The target was the cyanophage baseplate Pam3 plug gp18 domain-containing protein from Bacillota.

Target sequence: MKNEYIPIDKELCPYEFSIQIGVELFRIEVLYNDVGDFFSVSLYREEEALVLGEKLVYGVPLFADMYTQAFPAPTIVPLDESGEENTVTYDNLGDSVFLVVDNQ

Starting antibody Fv, with heavy (HC) and light (LC) chains each numbered sequentially: VH: QVQLVQSGAEVQKPGASVKVSCKASGYSILDLHINWVRQATGQGLEWMGWMIIRLNMFGYAQKFQGRVTLTRNTSISTAYMELTSLRSEDTAVYYCATSPLDLRSTDYPFEYWGQGTLVTVSS VL: DIQLTQSPSSLSASVGDSVTITCRASQGISNPLAWYQQRPGKVPEVLIYAVSSLHSGVPSRFSGSGSGTDFTLTISSLQPEDVATYYCQKYSLYSSTFGQGTRLEIK

Backbone model:
Amino acid sequence: MKNEYIPIDKELCPYEFSIQIGVELFRIEVLYNDVGDFFSVSLYREEEALVLGEKLVYGVPLFADMYTQAFPAPTIVPLDESGEENTVTYDNLGDSVFLVVDNQ
Amino acid sequence: QVQLVQSGAEVQKPGASVKVSCKASGYSILDLHINWVRQATGQGLEWMGWMIIRLNMFGYAQKFQGRVTLTRNTSISTAYMELTSLRSEDTAVYYCATSPLDLRSTDYPFEYWGQGTLVTVSS
Amino acid sequence: DIQLTQSPSSLSASVGDSVTITCRASQGISNPLAWYQQRPGKVPEVLIYAVSSLHSGVPSRFSGSGSGTDFTLTISSLQPEDVATYYCQKYSLYSSTFGQGTRLEIK
Repeated sequence: MKNEYIPIDKELCPYEFSIQIGVELFRIEVLYNDVGDFFSVSLYREEEALVLGEKLVYGVPLFADMYTQAFPAPTIVPLDESGEENTVTYDNLGDSVFLVVDNQ
Repeated sequence: QVQLVQSGAEVQKPGASVKVSCKASGYSILDLHINWVRQATGQGLEWMGWMIIRLNMFGYAQKFQGRVTLTRNTSISTAYMELTSLRSEDTAVYYCATSPLDLRSTDYPFEYWGQGTLVTVSS
Repeated sequence: DIQLTQSPSSLSASVGDSVTITCRASQGISNPLAWYQQRPGKVPEVLIYAVSSLHSGVPSRFSGSGSGTDFTLTISSLQPEDVATYYCQKYSLYSSTFGQGTRLEIK
């Protein structure tokens, strides 16, 4: 089964884009912290900040606290589908670790 | 081979809006990264924005933020660019351009171009 | 925002000449730099991507090089069909910038 995933341009950080998640449009801002070697994302709907600075953590679904009664929402999880990685770093994001979208 | 066919030329008054269509064939539009570029007569190329069609994921050049809207209708393999609050300096040929999306690659030059749509803004 | 400045703005050369067009970025960029050819009355076509990679079907007389802020397109043994405007581009999945163009004519 082919999974969809959201590409990230790690060299462009900080940057933002709009994307449809479920039936709604959102804006996501992507930042990189070079001291801690981690990425974070912020989620907006129109002008409203819904999530600020959520760290990308291997195997942890993003925006989980934002689920509504329109469940199930698509999940977005940093994963290596081969199973060989267990962290998200600058070096592996976009190479072996991807933001995997599951539209169950 | 991707083919992009755009809607026909438009004449608009200042303050109006225009919506240009870009129909893809020869490849699934869902696998395309579509960009919009304009070119005023005798001038250079100016990038306006992008869309990853499958994800309905998009962004705009800062100059056009607030005036440009990119949309898609995947059932008819078509992407759209709408520009609002038109001014005479918006007179240009508008192109859609694309490359097939390979999420394992970072090389997305604009490989295939539509034929262009002339938009003329005159009072 | 990164700005790309091309030099020269225009040039004339003879068939068989070797010509060089430069593209200078306002700050250092990594690798996604492309060159496009736009013949009169035609849509742009990609010649080179990733600084130096020749796009499929492009004649080997075209070559690209550079790094940091300075990039070049070289056309060796100029042909009549090379009359065009040439653009450099910094590209990515999420943003793009074009140089202002270089017009090439045959003497």

All structures and binding outcomes described here were computed predictions, not measurements.

## Candidate 1

HC F58Y + HC L103T + LC Y94K was applied to the starting design, the initial template. HC F58 had paired backbones with target S18 and rested against S18 and L25, while HC L103 touched target Y5 and P7. LC Y94 had lain against target P7, I8, D9 and Y15, hydrogen-bonding to the P7 backbone.

Following these substitutions, predicted binding was far worse. No reliable pose emerged to show which was responsible.

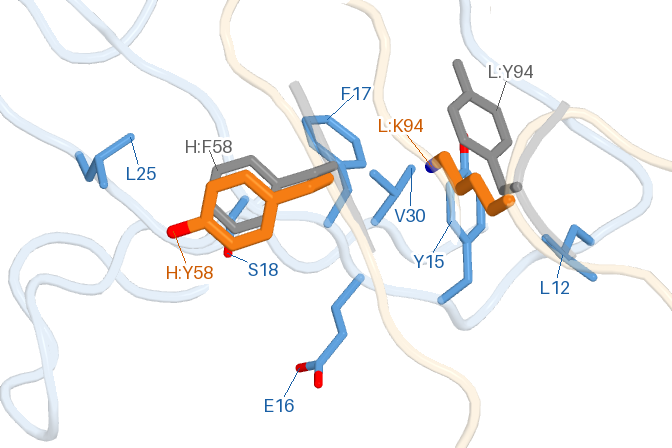
LC Y94K and HC F58Y are laid onto the template's pose, with old side chains gray, new ones orange, and target residues including Y15, S18 and L25 blue. The close-ups each come from a single predicted structure, whose polar contacts are dashed; the discussion ignores those that don't recur across predictions.

## Candidate 2

HC W50L + HC L55Y + HC N56Q replaced residues that touched target F17, I6 and Q20, respectively. The combination was flagged for a large predicted loss of affinity. The complex could not be modelled with confidence, so a poorer fit along CDR-H2 remained a conjecture.

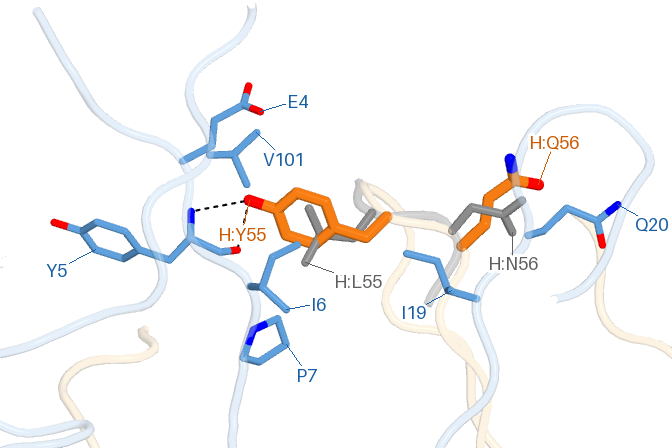
HC L55Y and HC N56Q are shown near target E4, I6, I19 and Q20.

## Candidate 3

HC F58I + LC S92Y replaced the ring beside target S18 and L25 and a serine that grazed target D9 and L12. Predicted binding deteriorated sharply, and the binder's placement became uncertain. Branched isoleucine may have stood in poorly for a flat ring, or tyrosine may have been too bulky.

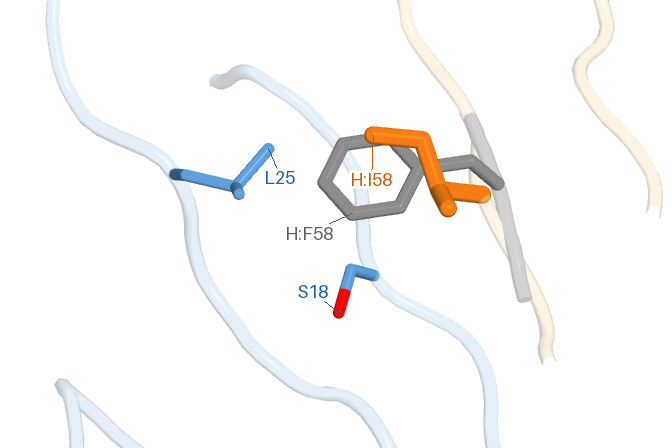
HC F58I is shown beside target S18 and L25.

## Candidate 4

LC L93Y + LC Y94K changed a leucine touching target P7 and the tyrosine spanning target P7 to D9 and Y15. Swapping in the pair left an about equally good predicted binder, and the template was kept. LC Y93 made no lasting contact, and LC K94 only brushed target L12. The contacts did not explain why these losses cost so little.

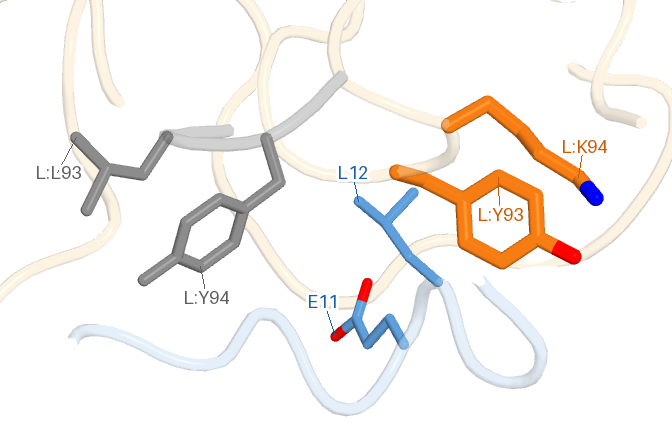
LC L93Y and LC Y94K appear near target E11 and L12, with the old binder laid onto the new pose.

## Candidate 5

HC N56Y + LC S95L replaced an asparagine hydrogen-bonded to target Q20 and a serine that scarcely reached target L12. The predicted outcome for engagement of the target was an improvement, and this candidate became the template.

HC Y56 gave up the side-chain hydrogen bond but kept its backbone pairing and packing with target Q20. LC L95 settled against target L12. That nonpolar contact plausibly helped, although neither substitution was tested alone.

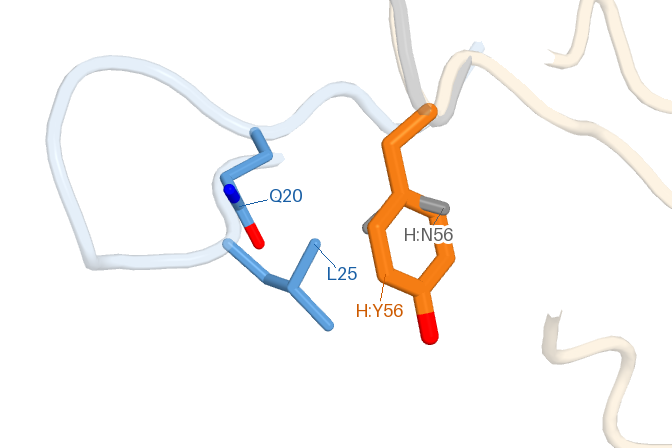
HC N56Y is shown beside target Q20 and L25.

## Candidate 6

HC I52V + HC L55I + HC L103I reshaped aliphatic residues covering target Y5, I6 and P7. The variant's computed affinity decreased relative to the template. HC V52 no longer held target P7, whereas HC I55 touched target E4 and I6, HC I103 retained target Y5 and P7, and LC Y94 gained target F17. With most contacts preserved, the cause was unclear.

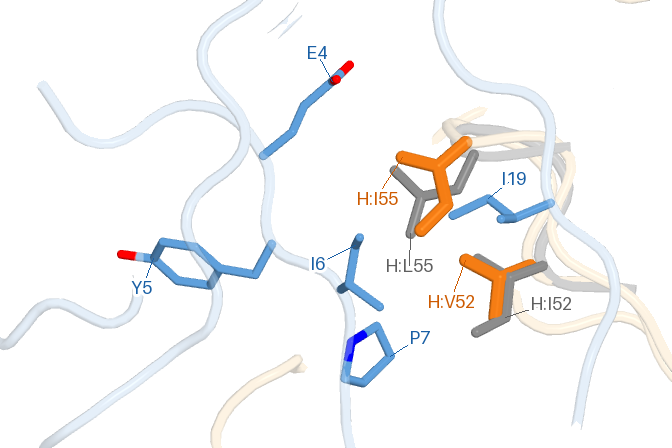
HC L55I and HC I52V are shown near target E4, I6 and P7.

## Candidate 7

HC Y56R + HC F58W + LC S92L altered the residues paired with target Q20 and S18, along with a serine at the edge of target D9. Following this change, the target was expected to be bound far more weakly.

The backbone pairing survived, HC W58 spread onto target I19 and Q20, and LC L92 met target D9 and L12. However, HC I52 lost target P7, and HC R54 lost its salt bridge to target E4. The added bulk may have displaced CDR-H2.

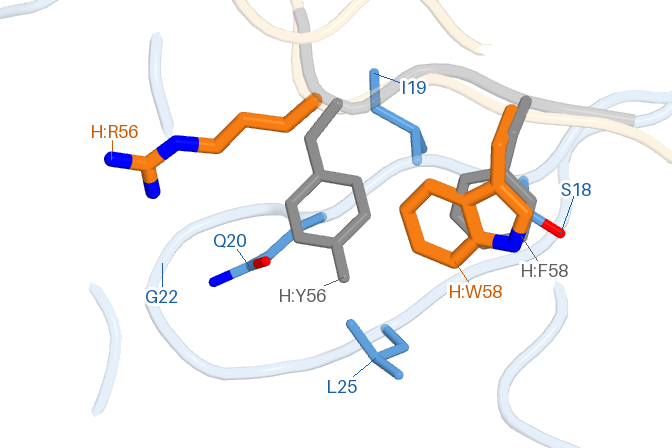
HC F58W and HC Y56R are shown with target S18, I19, Q20 and L25.

## Candidate 8

LC Y94H exchanged the ring that touched target P7, I8, D9, L12 and Y15. It was flagged for a predicted gain in affinity and carried into the template.

Histidine kept the hydrogen bond to the target P7 backbone and added one to Y15, while LC S92 formed one to target D9. Although packing against target P7 and L12 was lost, the smaller ring, whose nitrogens can donate or accept hydrogen bonds, probably suited these polar groups better.

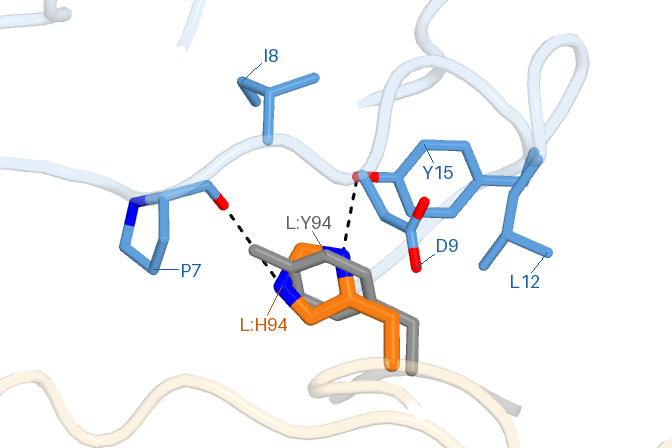
LC Y94H is shown among target P7, I8, D9, L12 and Y15.

## Candidate 9

HC M57K + HC F58Y replaced a methionine nestled among target I6, P7, F17 and I19, and the ring on target S18 and L25. Modelled binding deteriorated greatly, with no dependable pose. Burying a lysine charge in a hydrophobic patch was a likely penalty, though the tyrosine may have contributed.

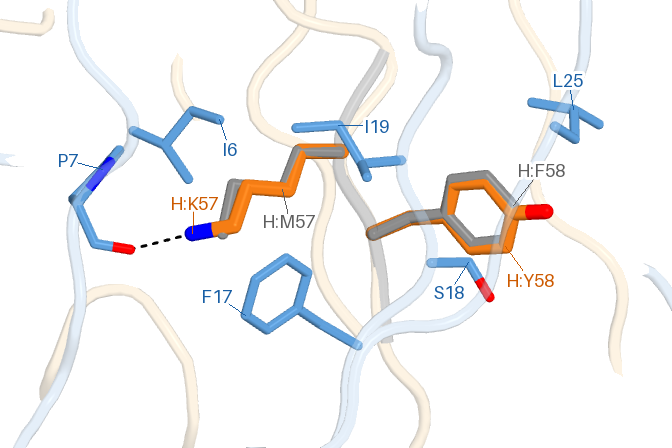
HC M57K and HC F58Y are shown with target I6, F17, I19 and L25.

## Candidate 10

LC S30F + LC S92D removed serines hydrogen-bonded to target E11 and D9, respectively. The swap left predicted binding about as strong, and the template stood. LC F30 leaned on target E11, while LC D92 put negative charge near target D9 and E11. New packing may have offset the repulsion and lost bonds.

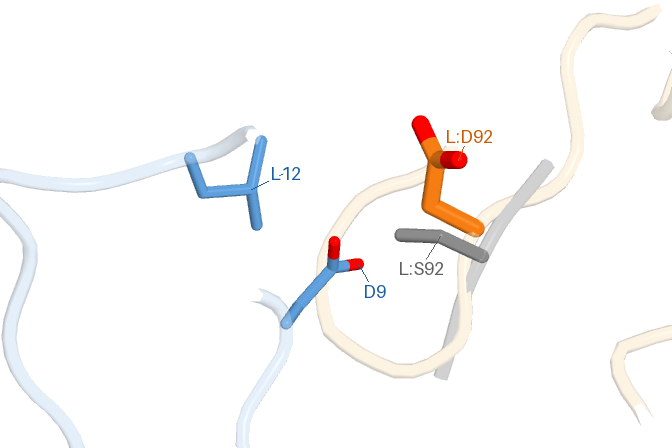
LC S92D is shown near target D9 and L12.

## Candidate 11

HC M57Y + LC S92N changed the methionine in the hydrophobic patch and the serine bonded to target D9. The computed outcome for engagement was a loss. HC Y57 kept the patch contacts and hydrogen-bonded to the target P7 backbone, and LC N92 still bonded to target D9. LC H94, however, gained packing on target P7 and lost its bond to Y15, suggesting that the rigid tyrosine disturbed its surroundings.

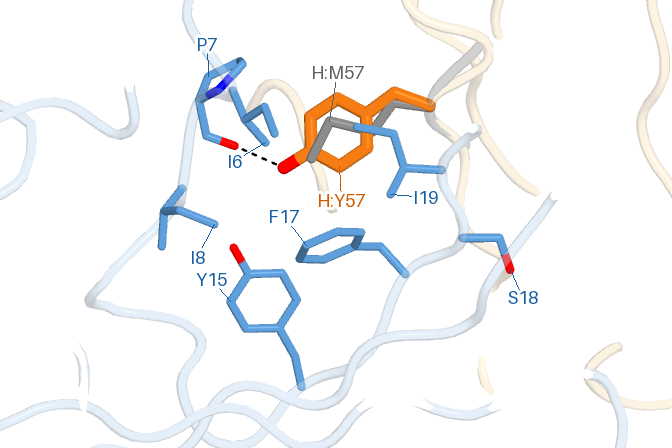
HC M57Y is shown among target I6, P7, Y15, F17 and I19.

## Candidate 12

HC Y56N + LC L93F + LC H94Y replaced a tyrosine on target Q20 and L25, a leucine on P7 and the histidine bonded to Y15. This variant's predicted affinity fell far below the template's.

HC N56 regained its side-chain bond to target Q20, and LC F93 stayed on target P7. LC Y94 packed more widely but made no hydrogen bond to target Y15. Reversing the gain of candidate 8 probably explained part of the decline.

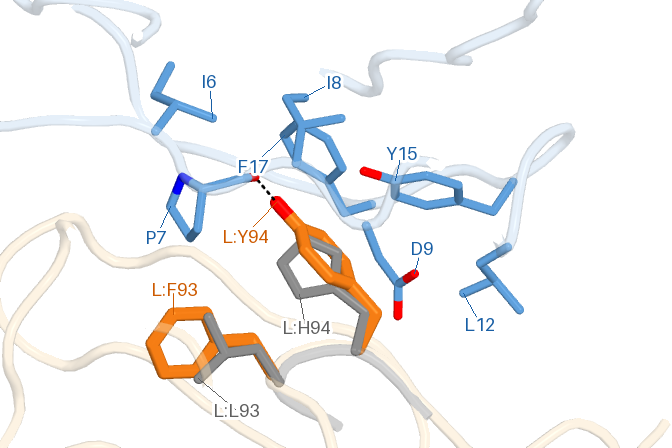
LC H94Y and LC L93F are shown with target P7, D9, Y15 and F17.

## Candidate 13

HC L30K changed a CDR-H1 residue with no persistent target contact. Following it, the target was expected to be bound about as well as by the template, which was retained. Lysine made no steady contact either, consistent with a position outside the interface.

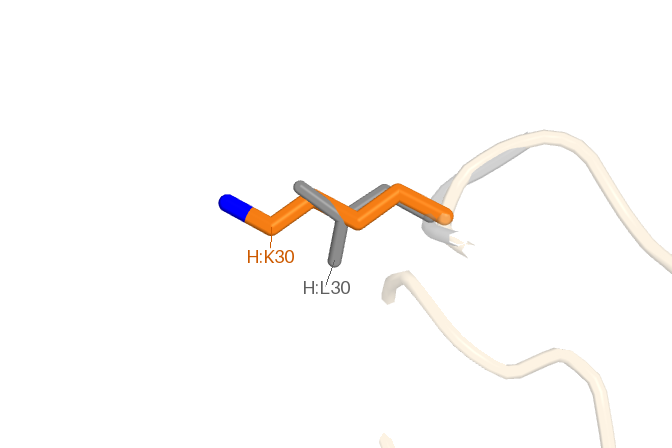
HC L30K is shown with no target residue close enough to draw.

## Candidate 14

HC I52V + HC M57Y + HC F58L altered residues resting on target P7, the hydrophobic patch, and S18 and L25, respectively. The set was flagged for a predicted loss of affinity.

HC Y57 again bonded to the target P7 backbone, but HC V52 lost target P7 and HC L58 lost target L25. HC W50 left target F17, and the bonds from LC S92 to target D9 and LC H94 to target Y15 disappeared. A local misfit seemed to have spread across both chains.

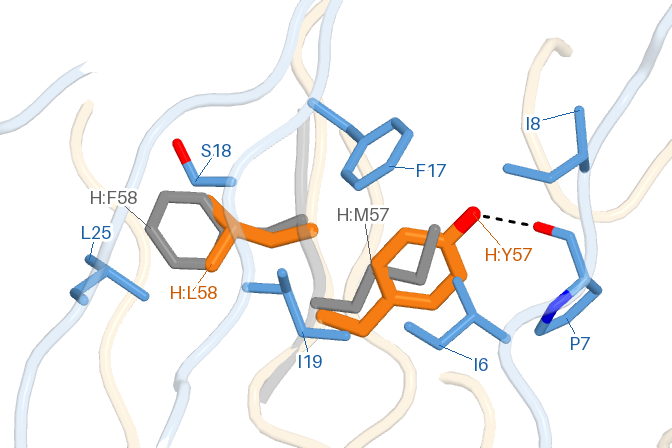
HC M57Y and HC F58L are shown with target P7, F17, S18 and L25.

## Candidate 15

HC R104Y + LC N31K + LC L93N replaced an arginine without a steady partner, an asparagine skimming target D9 and E11, and the leucine on target P7. Predicted binding remained comparable, and the template was unchanged.

HC Y104 lay against target Y5 and F98 and made a backbone hydrogen bond to Y5. LC K31 still only skimmed the acidic pair, and LC N93 merely brushed target P7 and D9. Gains and losses may have cancelled.

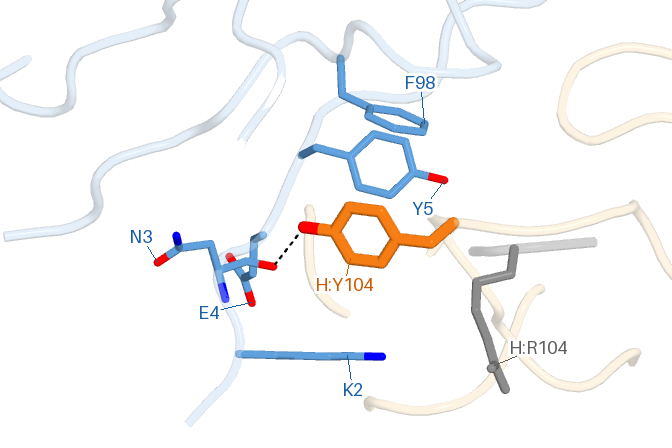
HC R104Y is shown near target E4, Y5 and F98.

## Candidate 16

HC I52T + HC Y56N + HC L103V shortened side chains touching target P7, Q20 and L25, and Y5, respectively. Swapping them in gave a stronger predicted binder, which became the template.

HC T52 lost steady contact, HC N56 recovered its side-chain bond to target Q20, and HC V103 kept target Y5. LC L93 and LC H94 formed backbone hydrogen bonds to target D9, while the histidine released the target P7 backbone. The smaller residues may together have let CDR-L3 seat more favorably, but none could be credited alone.

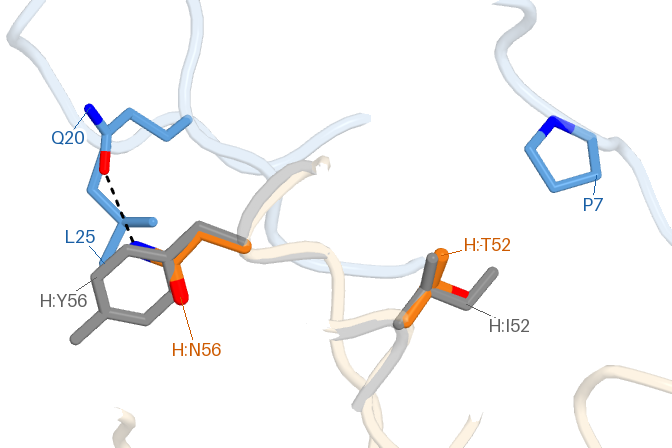
HC Y56N and HC I52T are shown with target P7, Q20 and L25.

## Candidate 17

HC F58P replaced the phenylalanine that paired backbones with target S18 and touched L25. Following this substitution, predicted binding was far worse, and no trustworthy pose remained. Proline lacks an amide hydrogen and constrains the backbone, so it probably broke the pairing as well as removing the aromatic surface.

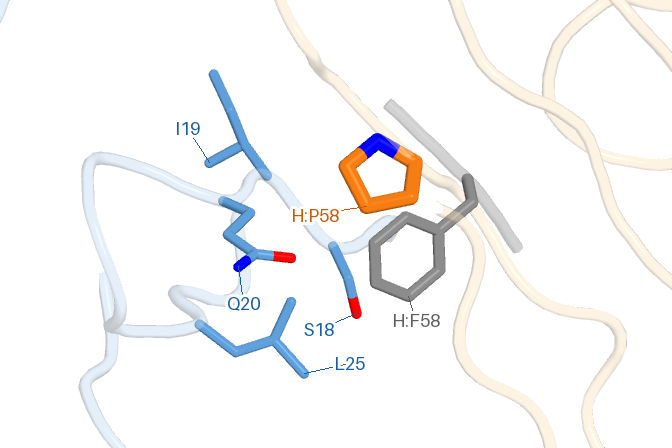
HC F58P is shown near target S18, I19, Q20 and L25.

## What the predictions favored

Candidate 16 was the best design, with far better predicted binding than the start. It carried HC I52T + HC L103V + LC Y94H + LC S95L, with HC 56 back at asparagine.

Final sequence: VH: QVQLVQSGAEVQKPGASVKVSCKASGYSILDLHINWVRQATGQGLEWMGWMTIRLNMFGYAQKFQGRVTLTRNTSISTAYMELTSLRSEDTAVYYCATSPLDVRSTDYPFEYWGQGTLVTVSS VL: DIQLTQSPSSLSASVGDSVTITCRASQGISNPLAWYQQRPGKVPEVLIYAVSSLHSGVPSRFSGSGSGTDFTLTISSLQPEDVATYYCQKYSLHLSTFGQGTRLEIK

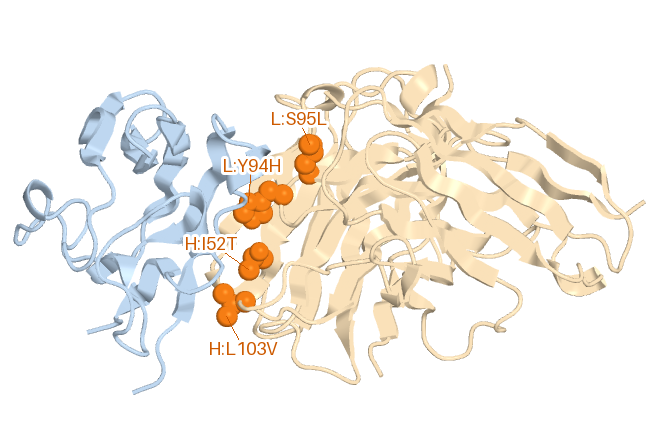
The final complex is shown with the target pale blue, the binder pale orange, and side chains differing from the start as orange spheres.

In the confidently modelled final interface, HC N56 and HC F58 paired backbones with target Q20 and S18. The predictions favored phenylalanine at HC 58 and flexible, nonpolar methionine at HC 57, supported by HC W50 on target F17 and HC L55 on target I6. HC R54 supplied a positive charge for target E4, and compact HC V103 covered target Y5.

On the light chain, they favored hydrogen-bonding partners for target Y15, D9 and E11, provided by LC H94, LC S92 and LC S30, with nonpolar LC L95 against target L12. The histidine was the only gain isolated in a single substitution, and both serines tolerated replacement.

The predictions argued against lysine or tyrosine at HC 57 and against replacing HC F58. Every candidate that altered either position lost predicted affinity, although only proline at HC 58 was tested alone.